# Substitutions in a minibinder against a RinA family phage regulator

The target is a RinA family phage transcriptional regulator from Bacillota, or possibly one domain of it.

Target sequence: MVKTGTVHTEILKSLVNEFLSYSYWQRQKSELEEDLAILEERMYELSGISYDGIPQKNRKQNQESRLIQLITDKEKIEERLRFIQSKEDFVKEMMDIMSENDQEFIMKSLIYRSAYDTNDSIGMKSSITESGVRYKINTIISRTFEEYLTKETKKGGKVEQTAG

Starting minibinder, 81 residues: DILDEIEELIDEAEELFEKIKKKPDEAAKKEAELQYHFVIRRGPSAFLAARSNGDDPDFDELKQFKKIIKLILKEFKKLLE

Structure prediction before any mutation:
């Protein structure tokens, strides 16, 4: 690990935060998937055939406007789901590089960390000090990210970003 | 617009990184490669966050990314003197 001060520290904090937020994003994904299912049901109902013979004066225009709004809302949900998927994919790819022992530790210390957990409380469960927990997290994440970047270079050699 | 600002910062980081690759200092090049690849891997996530919120992007994530890339640019400029 190279000592470059503030830059290295901020990168490491950002990487650790990805793991800390993983469970939150899984819950948000579930909520959005439920919202999407409800929205798709409404779109199906609006596009269905009606036999009630209701006069057509403003009905067709109102249905088109409502359907356009539902399509817009669906697109927003789908974009949010793609964002969440990219967050989950990064964490999963990092986890796949780790050894089984490192995976278990990161699951306990970051992914399943409760709001009331501290490095001290996690350390007591693992028989290590608070500073030992912090050092172990930082070491695993930093080493894994370096391997992640090496693996991405070999896999495709692509560094091209996908901009929306 | 913070998104336009971030795009300009990413473009500048790429330009400076290409110049750093030409220098003989292998340790500096390896560190710059790590920092630049962080920008590339995290940039798409920041733009997806902005898109998912419509006109109300995830301001905290974008601010954090902007802070980091500015620090990276400062380091890159030092390497180039």
């Amino acid at each position: 690990m190279v000592k470059t001060g503030t830059v290295h520290t901020e990168i490491l904090k950002s990487l650790v935060n990805e793991f800390l937020s993983y469970s939150y994003w899984q819950r948000q994904k579930s909520e959005l998937e439920e919202d999407l299912a409800i929205l798709e049901e409404r779109m199906y109902e609006l596009s269905g055939i009606s036999y009630d013979g209701i006069p057509q004066k403003n009905r067709k225009q109102n249905q088109e406007s409502r359907l356009i709004q539902l399509i817009t809302d669906k697109e927003k949900i789908e974009e949010r789901l793609r964002f969440i998927q990219s967050k989950e994919d990064f964490v999963k790819e990092m986890m796949d590089i780790m050894s089984e022992n490192d995976q278990e530790f990161i699951m306990k210390s970051l992914i399943y960390r409760s709001a009331y957990d501290t490095n001290d409380s996690i350390g007591m469960k693992s028989s290590i000090t608070e500073s030992g927990v912090r050092y172990k997290i930082n070491t695993i994440i930093s080493r894994t990210f370096e391997e992640y970047l090496t693996k991405e270079t070999k896999k495709g050699g692509k560094v091209e970003q996908t901009a929306g | 617009d913070i998104l336009d600002e971030i795009e300009e910062l990413i473009d500048e980081a790429e330009e400076l990184f290409e110049k750093i690759k030409k220098k003989p200092d292998e340790a500096a090049k390896k560190e710059a490669e790590l920092q630049y690849h962080f920008v590339i891997r995290r940039g798409p996530s920041a733009f997806l966050a902005a898109r998912s919120n419509g006109d109300d992007p995830d301001f905290d994530e974008l601010k954090q990314f902007k802070k980091i890339i500015k620090l990276i640019l400062k380091e890159f400029k030092k390497l180039l003197e």

The site brings together three helical stretches of the target, around V7 and I11, around F83, and around F145 and L149. Charged target residues such as E10, E18 and K87 border these hydrophobic patches, and the binder meets them with helices 2 and 3.

Every structure and outcome here reflects a computed view of the interface, with nothing measured at the bench. Each step alters the current lead, the best binder so far, and is judged against it.

## Step 1: E to V at position 31, R to Y at position 42

On binder helix 2, E31 touches target V2, while R42 forms a salt bridge with target E18 near the like-charged K87. The variant ranks worse and is dropped. It has no reliable placement on the target, so contacts cannot explain why.

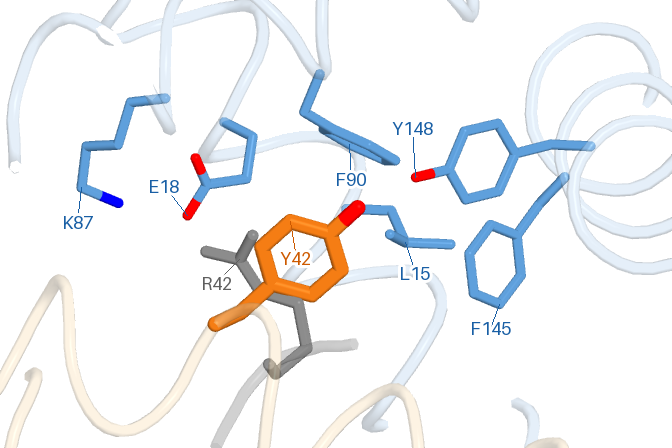
R to Y at position 42, old side chain gray and new orange, with target residues including E18 and K87 in blue. Dashes in these pictures mark polar contacts in a single prediction; a bond that most other predictions lack is treated as absent in the text.

## Step 2: P to K at position 44, I to F at position 72

Binder P44 in helix 2 grazes target Q161 and T162, and I72 in helix 3 grazes target V7. Predicted affinity decreases sharply. No dependable complex emerges, and either substitution could be responsible.

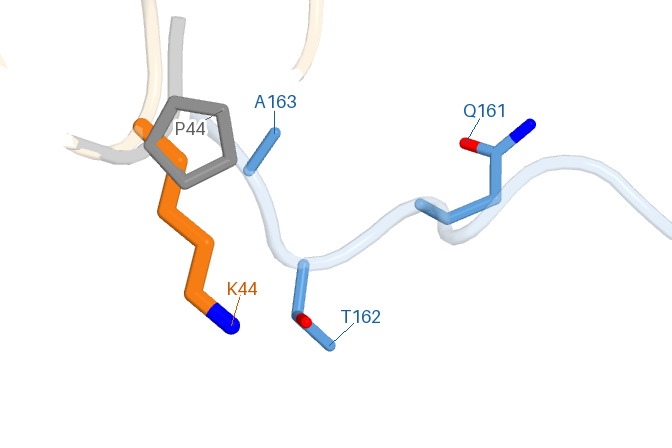
P to K at position 44, with target Q161, T162 and A163.

## Step 3: R to K at position 41

In helix 2, binder R41 pairs with target E93 and both hydrogen-bonds to and rests on target Y148. Lysine ranks better and enters the current lead. It forms a salt bridge with target E152, suggesting that the shorter side chain finds a more convenient acidic partner.

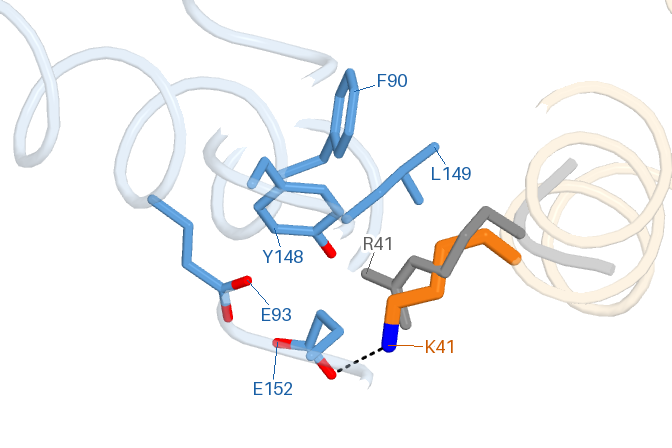
R to K at position 41, with target E93, Y148 and E152.

## Step 4: F to Y at position 38, S to A at position 52

Binder F38 nestles among target I11, S14, L15 and F145, while S52, farther along helix 2, meets target R80. Predicted affinity increases, and both substitutions are kept. Y38 holds target I11 and F145, and A52 touches target E79 and R80. Tyrosine preserves the ring and alanine favors helices, but their contributions cannot be separated.

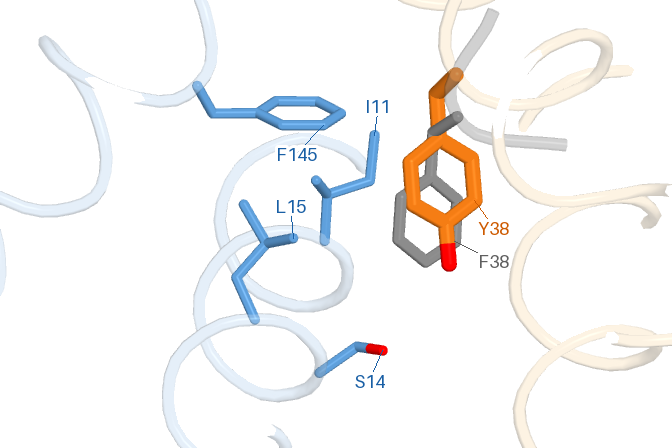
F to Y at position 38, with target I11 and F145.

## Step 5: Y to M at position 38, L to I at position 48

Binder Y38 lies against target I11 and F145, and L48 against target F83. The pair is far inferior by the score, and its docking is uncertain. Losing a flat ring or putting a beta-branched residue in helix 2 could each disturb packing.

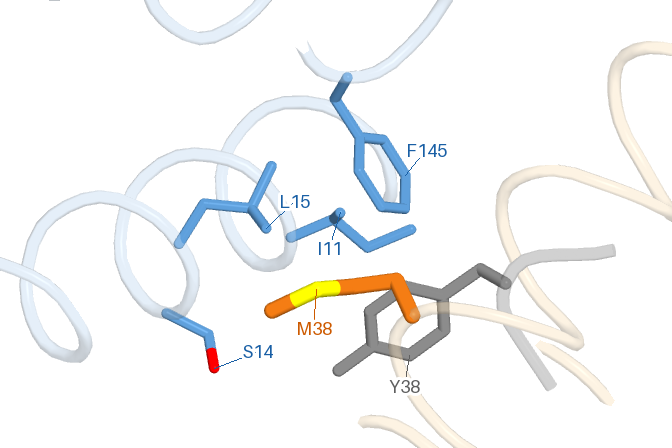
Y to M at position 38, with target I11 and F145.

## Step 6: K to M at position 78

Binder K78, late in helix 3, has no lasting target contact. The ranking hardly moves, so the current lead stays. Methionine reaches target M1, but a chain end may be too mobile to offer much.

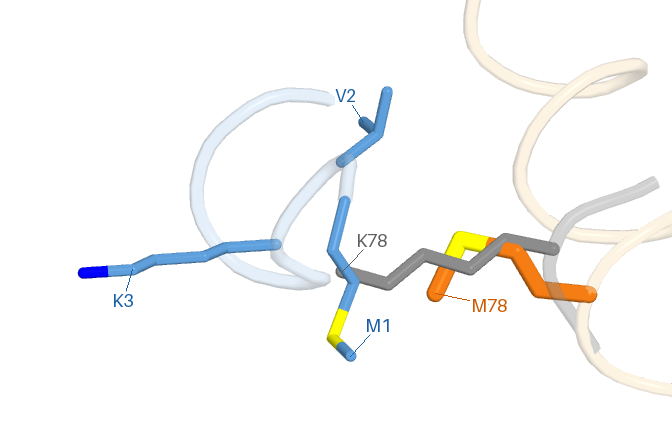
K to M at position 78, with target M1, V2 and K3.

## Step 7: K to I at position 41, R to V at position 42

Binder K41 and R42 form salt bridges with target E152 and E18 and lean on target Y148 and F90, respectively. The change is expected to hurt. I41 meets target F90, F145 and Y148, but V42 finds no stable partner. The added hydrophobic packing apparently fails to repay the lost interactions.

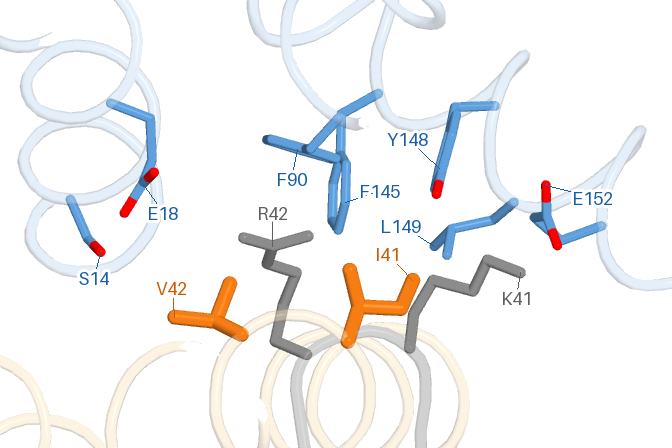
K to I at position 41 and R to V at position 42, with target E18, F90 and E152.

## Step 8: I to L at position 68

In helix 3, binder I68 sits against target E10 and I11. Leucine ranks far worse, leaving no trustworthy arrangement of the chains. Because these residues are isomers, the position probably depends on shape as well as hydrophobicity.

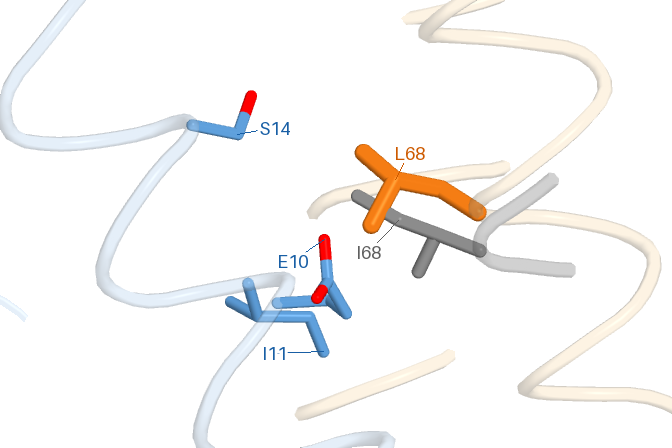
I to L at position 68, with target E10, I11 and S14.

## Step 9: R to F at position 42

Binder R42 pairs with target E18 and touches target F90. Predicted affinity is essentially unchanged, and arginine stays. Phenylalanine contacts target L15, E18, F90 and F145, which may offset losing both this salt bridge and the one from binder K41.

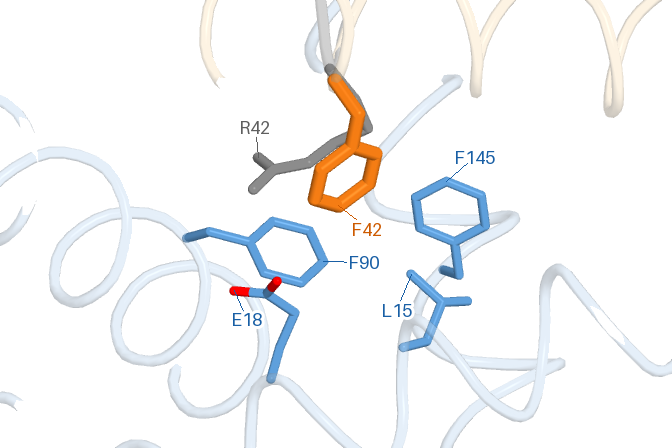
R to F at position 42, with target L15, E18, F90 and F145.

## Step 10: E to A at position 31, Y to D at position 38

Binder E31 now only brushes target T4, while Y38 covers target I11 and F145. This variant ranks much worse and cannot be placed with confidence. Burying a charge at position 38 is a plausible cause, though it is not tested alone.

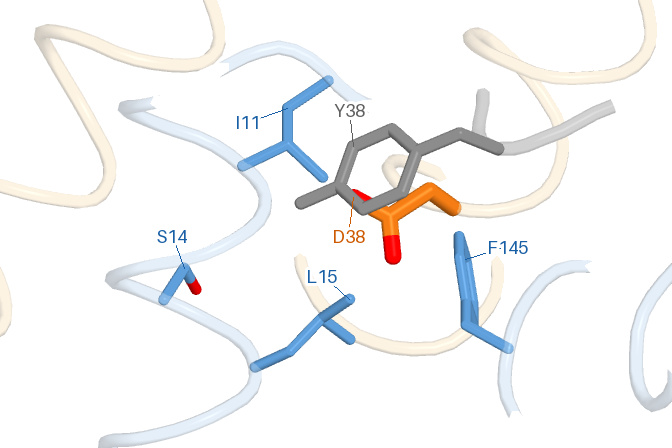
Y to D at position 38, with target I11 and F145.

## Step 11: K to Y at position 67

Binder K67 in helix 3 forms a salt bridge with target E10. With tyrosine, predicted affinity decreases. The ring still touches E10, but the binder shifts, plausibly because a neutral side chain cannot maintain the charge pairing.

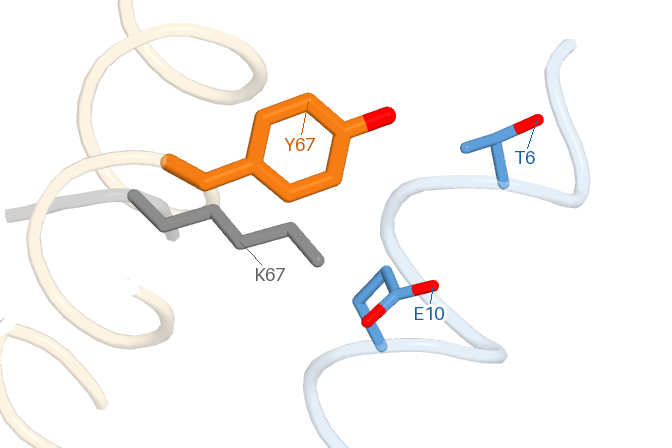
K to Y at position 67, with target T6 and E10.

## Step 12: E to K at position 7, L to R at position 48

Binder E7 in helix 1 has no regular target partner, whereas L48 rests on target F83. The result is inferior by the score. K7 remains unengaged, and R48 only skims target F83 and S86, so lost hydrophobic packing seems the likelier cause.

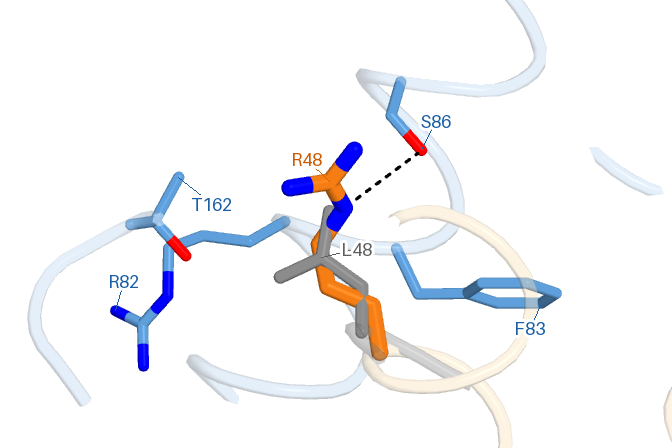
L to R at position 48, with target R82, F83 and S86.

## Step 13: R to G at position 42

Binder R42 still engages target E18 and F90. Glycine brings a large decrease in predicted affinity, with no reliable complex to inspect. It removes the side chain and tends to loosen helices, perhaps explaining why it fares so differently from phenylalanine.

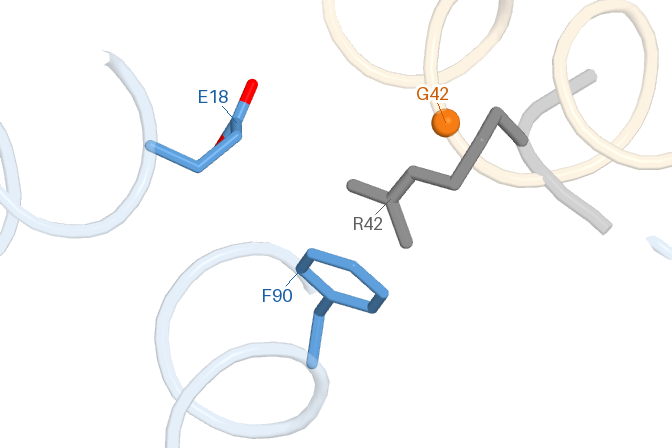
R to G at position 42, with target E18 and F90.

## Step 14: L to Y at position 34, K to Q at position 78

Binder L34 in helix 2 touches target L149, and K78 has no steady partner. Together the substitutions are expected to help, and both join the current lead. Y34 spans target H8, F145 and L149, while Q78 just grazes target K3. A ring bridging two target helices may explain the gain, although it is not isolated.

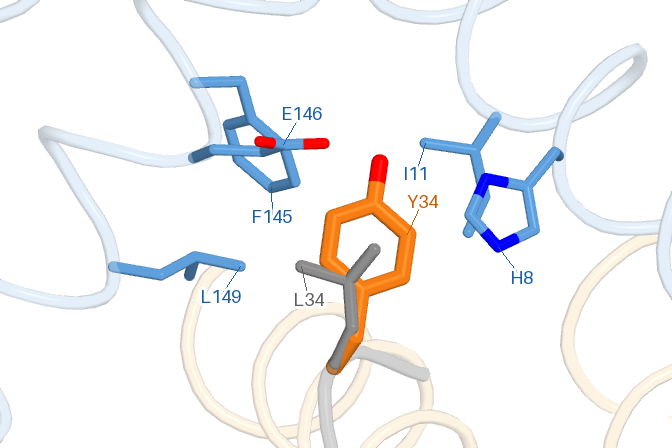
L to Y at position 34, with target H8, F145 and L149.

## Step 15: I to V at position 68, L to M at position 71

Binder I68 contacts target E10 and I11, and L71, a turn away, also meets E10. The variant ranks far worse. M71 reaches target T6, V7 and E10, but V68 loses target I11. That fits a need for isoleucine's shape, though methionine may share the blame.

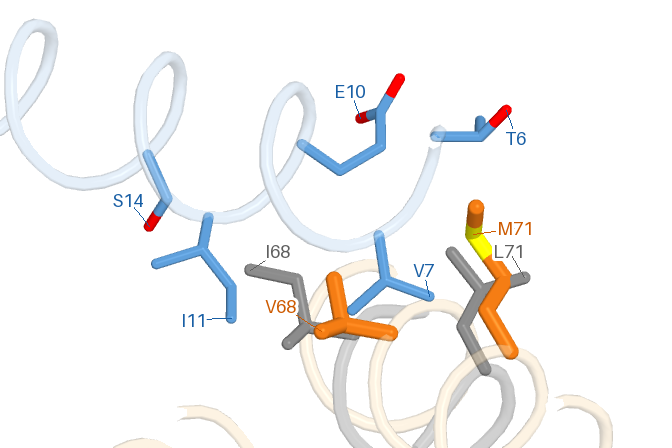
I to V at position 68 and L to M at position 71, with target V7, E10 and I11.

## Step 16: Y to F at position 34, I to A at position 72

Binder Y34 lies across target H8, F145 and L149, and I72 now presses on target V7. Predicted affinity decreases. F34 adds target I11 and E146, while A72 scarcely reaches V7. The cost could come from the smaller side chain at 72 or the missing hydroxyl at 34.

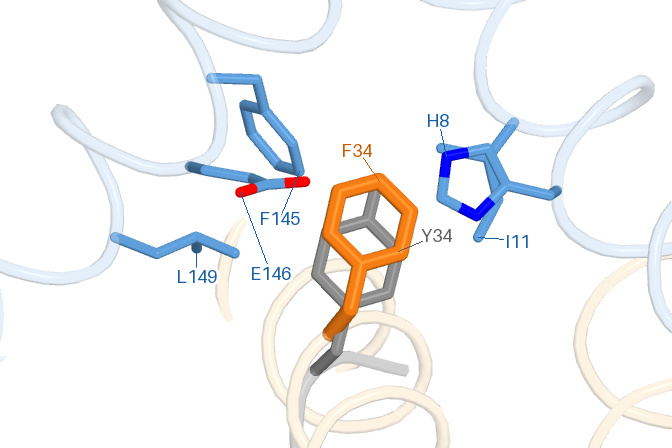
Y to F at position 34, with target H8, I11, F145 and L149.

## Step 17: H to L at position 37, S to Q at position 45

In helix 2, binder H37 rests on target L149, and S45 lightly touches target F83 and S86. The pair is superior by the score and is kept. L37 retains L149, and Q45 settles against F83. A more hydrophobic partner for leucine and a longer reach toward the ring may both contribute.

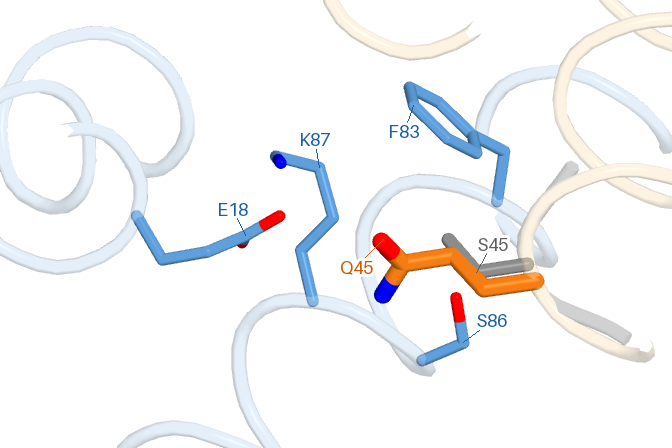
S to Q at position 45, with target F83 and S86.

## The resulting design and what the target wants

The step 17 design is the best overall, ranking far above the start with a confidently predicted interface. Its new residues are Y34, L37, Y38, K41, Q45, A52 and Q78.

Final sequence: DILDEIEELIDEAEELFEKIKKKPDEAAKKEAEYQYLYVIKRGPQAFLAARANGDDPDFDELKQFKKIIKLILKEFKQLLE

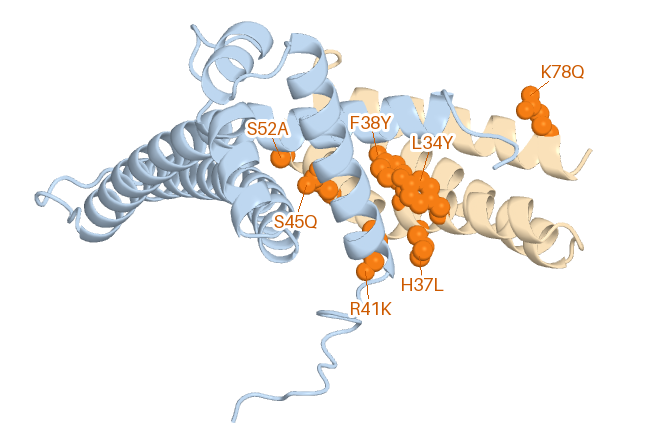
The final complex, target pale blue and binder pale orange, with changed side chains as orange spheres.

On binder helix 2, the predictions favor tyrosines at 34 and 38, covering target H8 and L149, and I11 and F145, respectively. Binder L37 also lies on L149, while Q45, L48, A49 and A52 give target F83 uncharged neighbors. Most of the new residues arrive in pairs, so their individual value is uncertain.

Lysine is preferred to arginine at binder position 41, where it finally lies along target Y148 and L149 and hydrogen-bonds to the backbone of target K151. Position 42 appears to need a large side chain, with arginine and phenylalanine about equal, though a variant containing tyrosine ranks worse.

On helix 3, the predictions favor isoleucine at 68 against target I11 and lysine at 67 opposite target E10. Binder L71 and I72 cover target T6 and V7, and binder E61 pairs with target K87.

The predictions argue most directly against glycine at 42, leucine at 68 and tyrosine at 67. Paired substitutions also suggest avoiding nonaromatic residues at 38, replacing leucine at 48, or changing side-chain size at 68 or 72.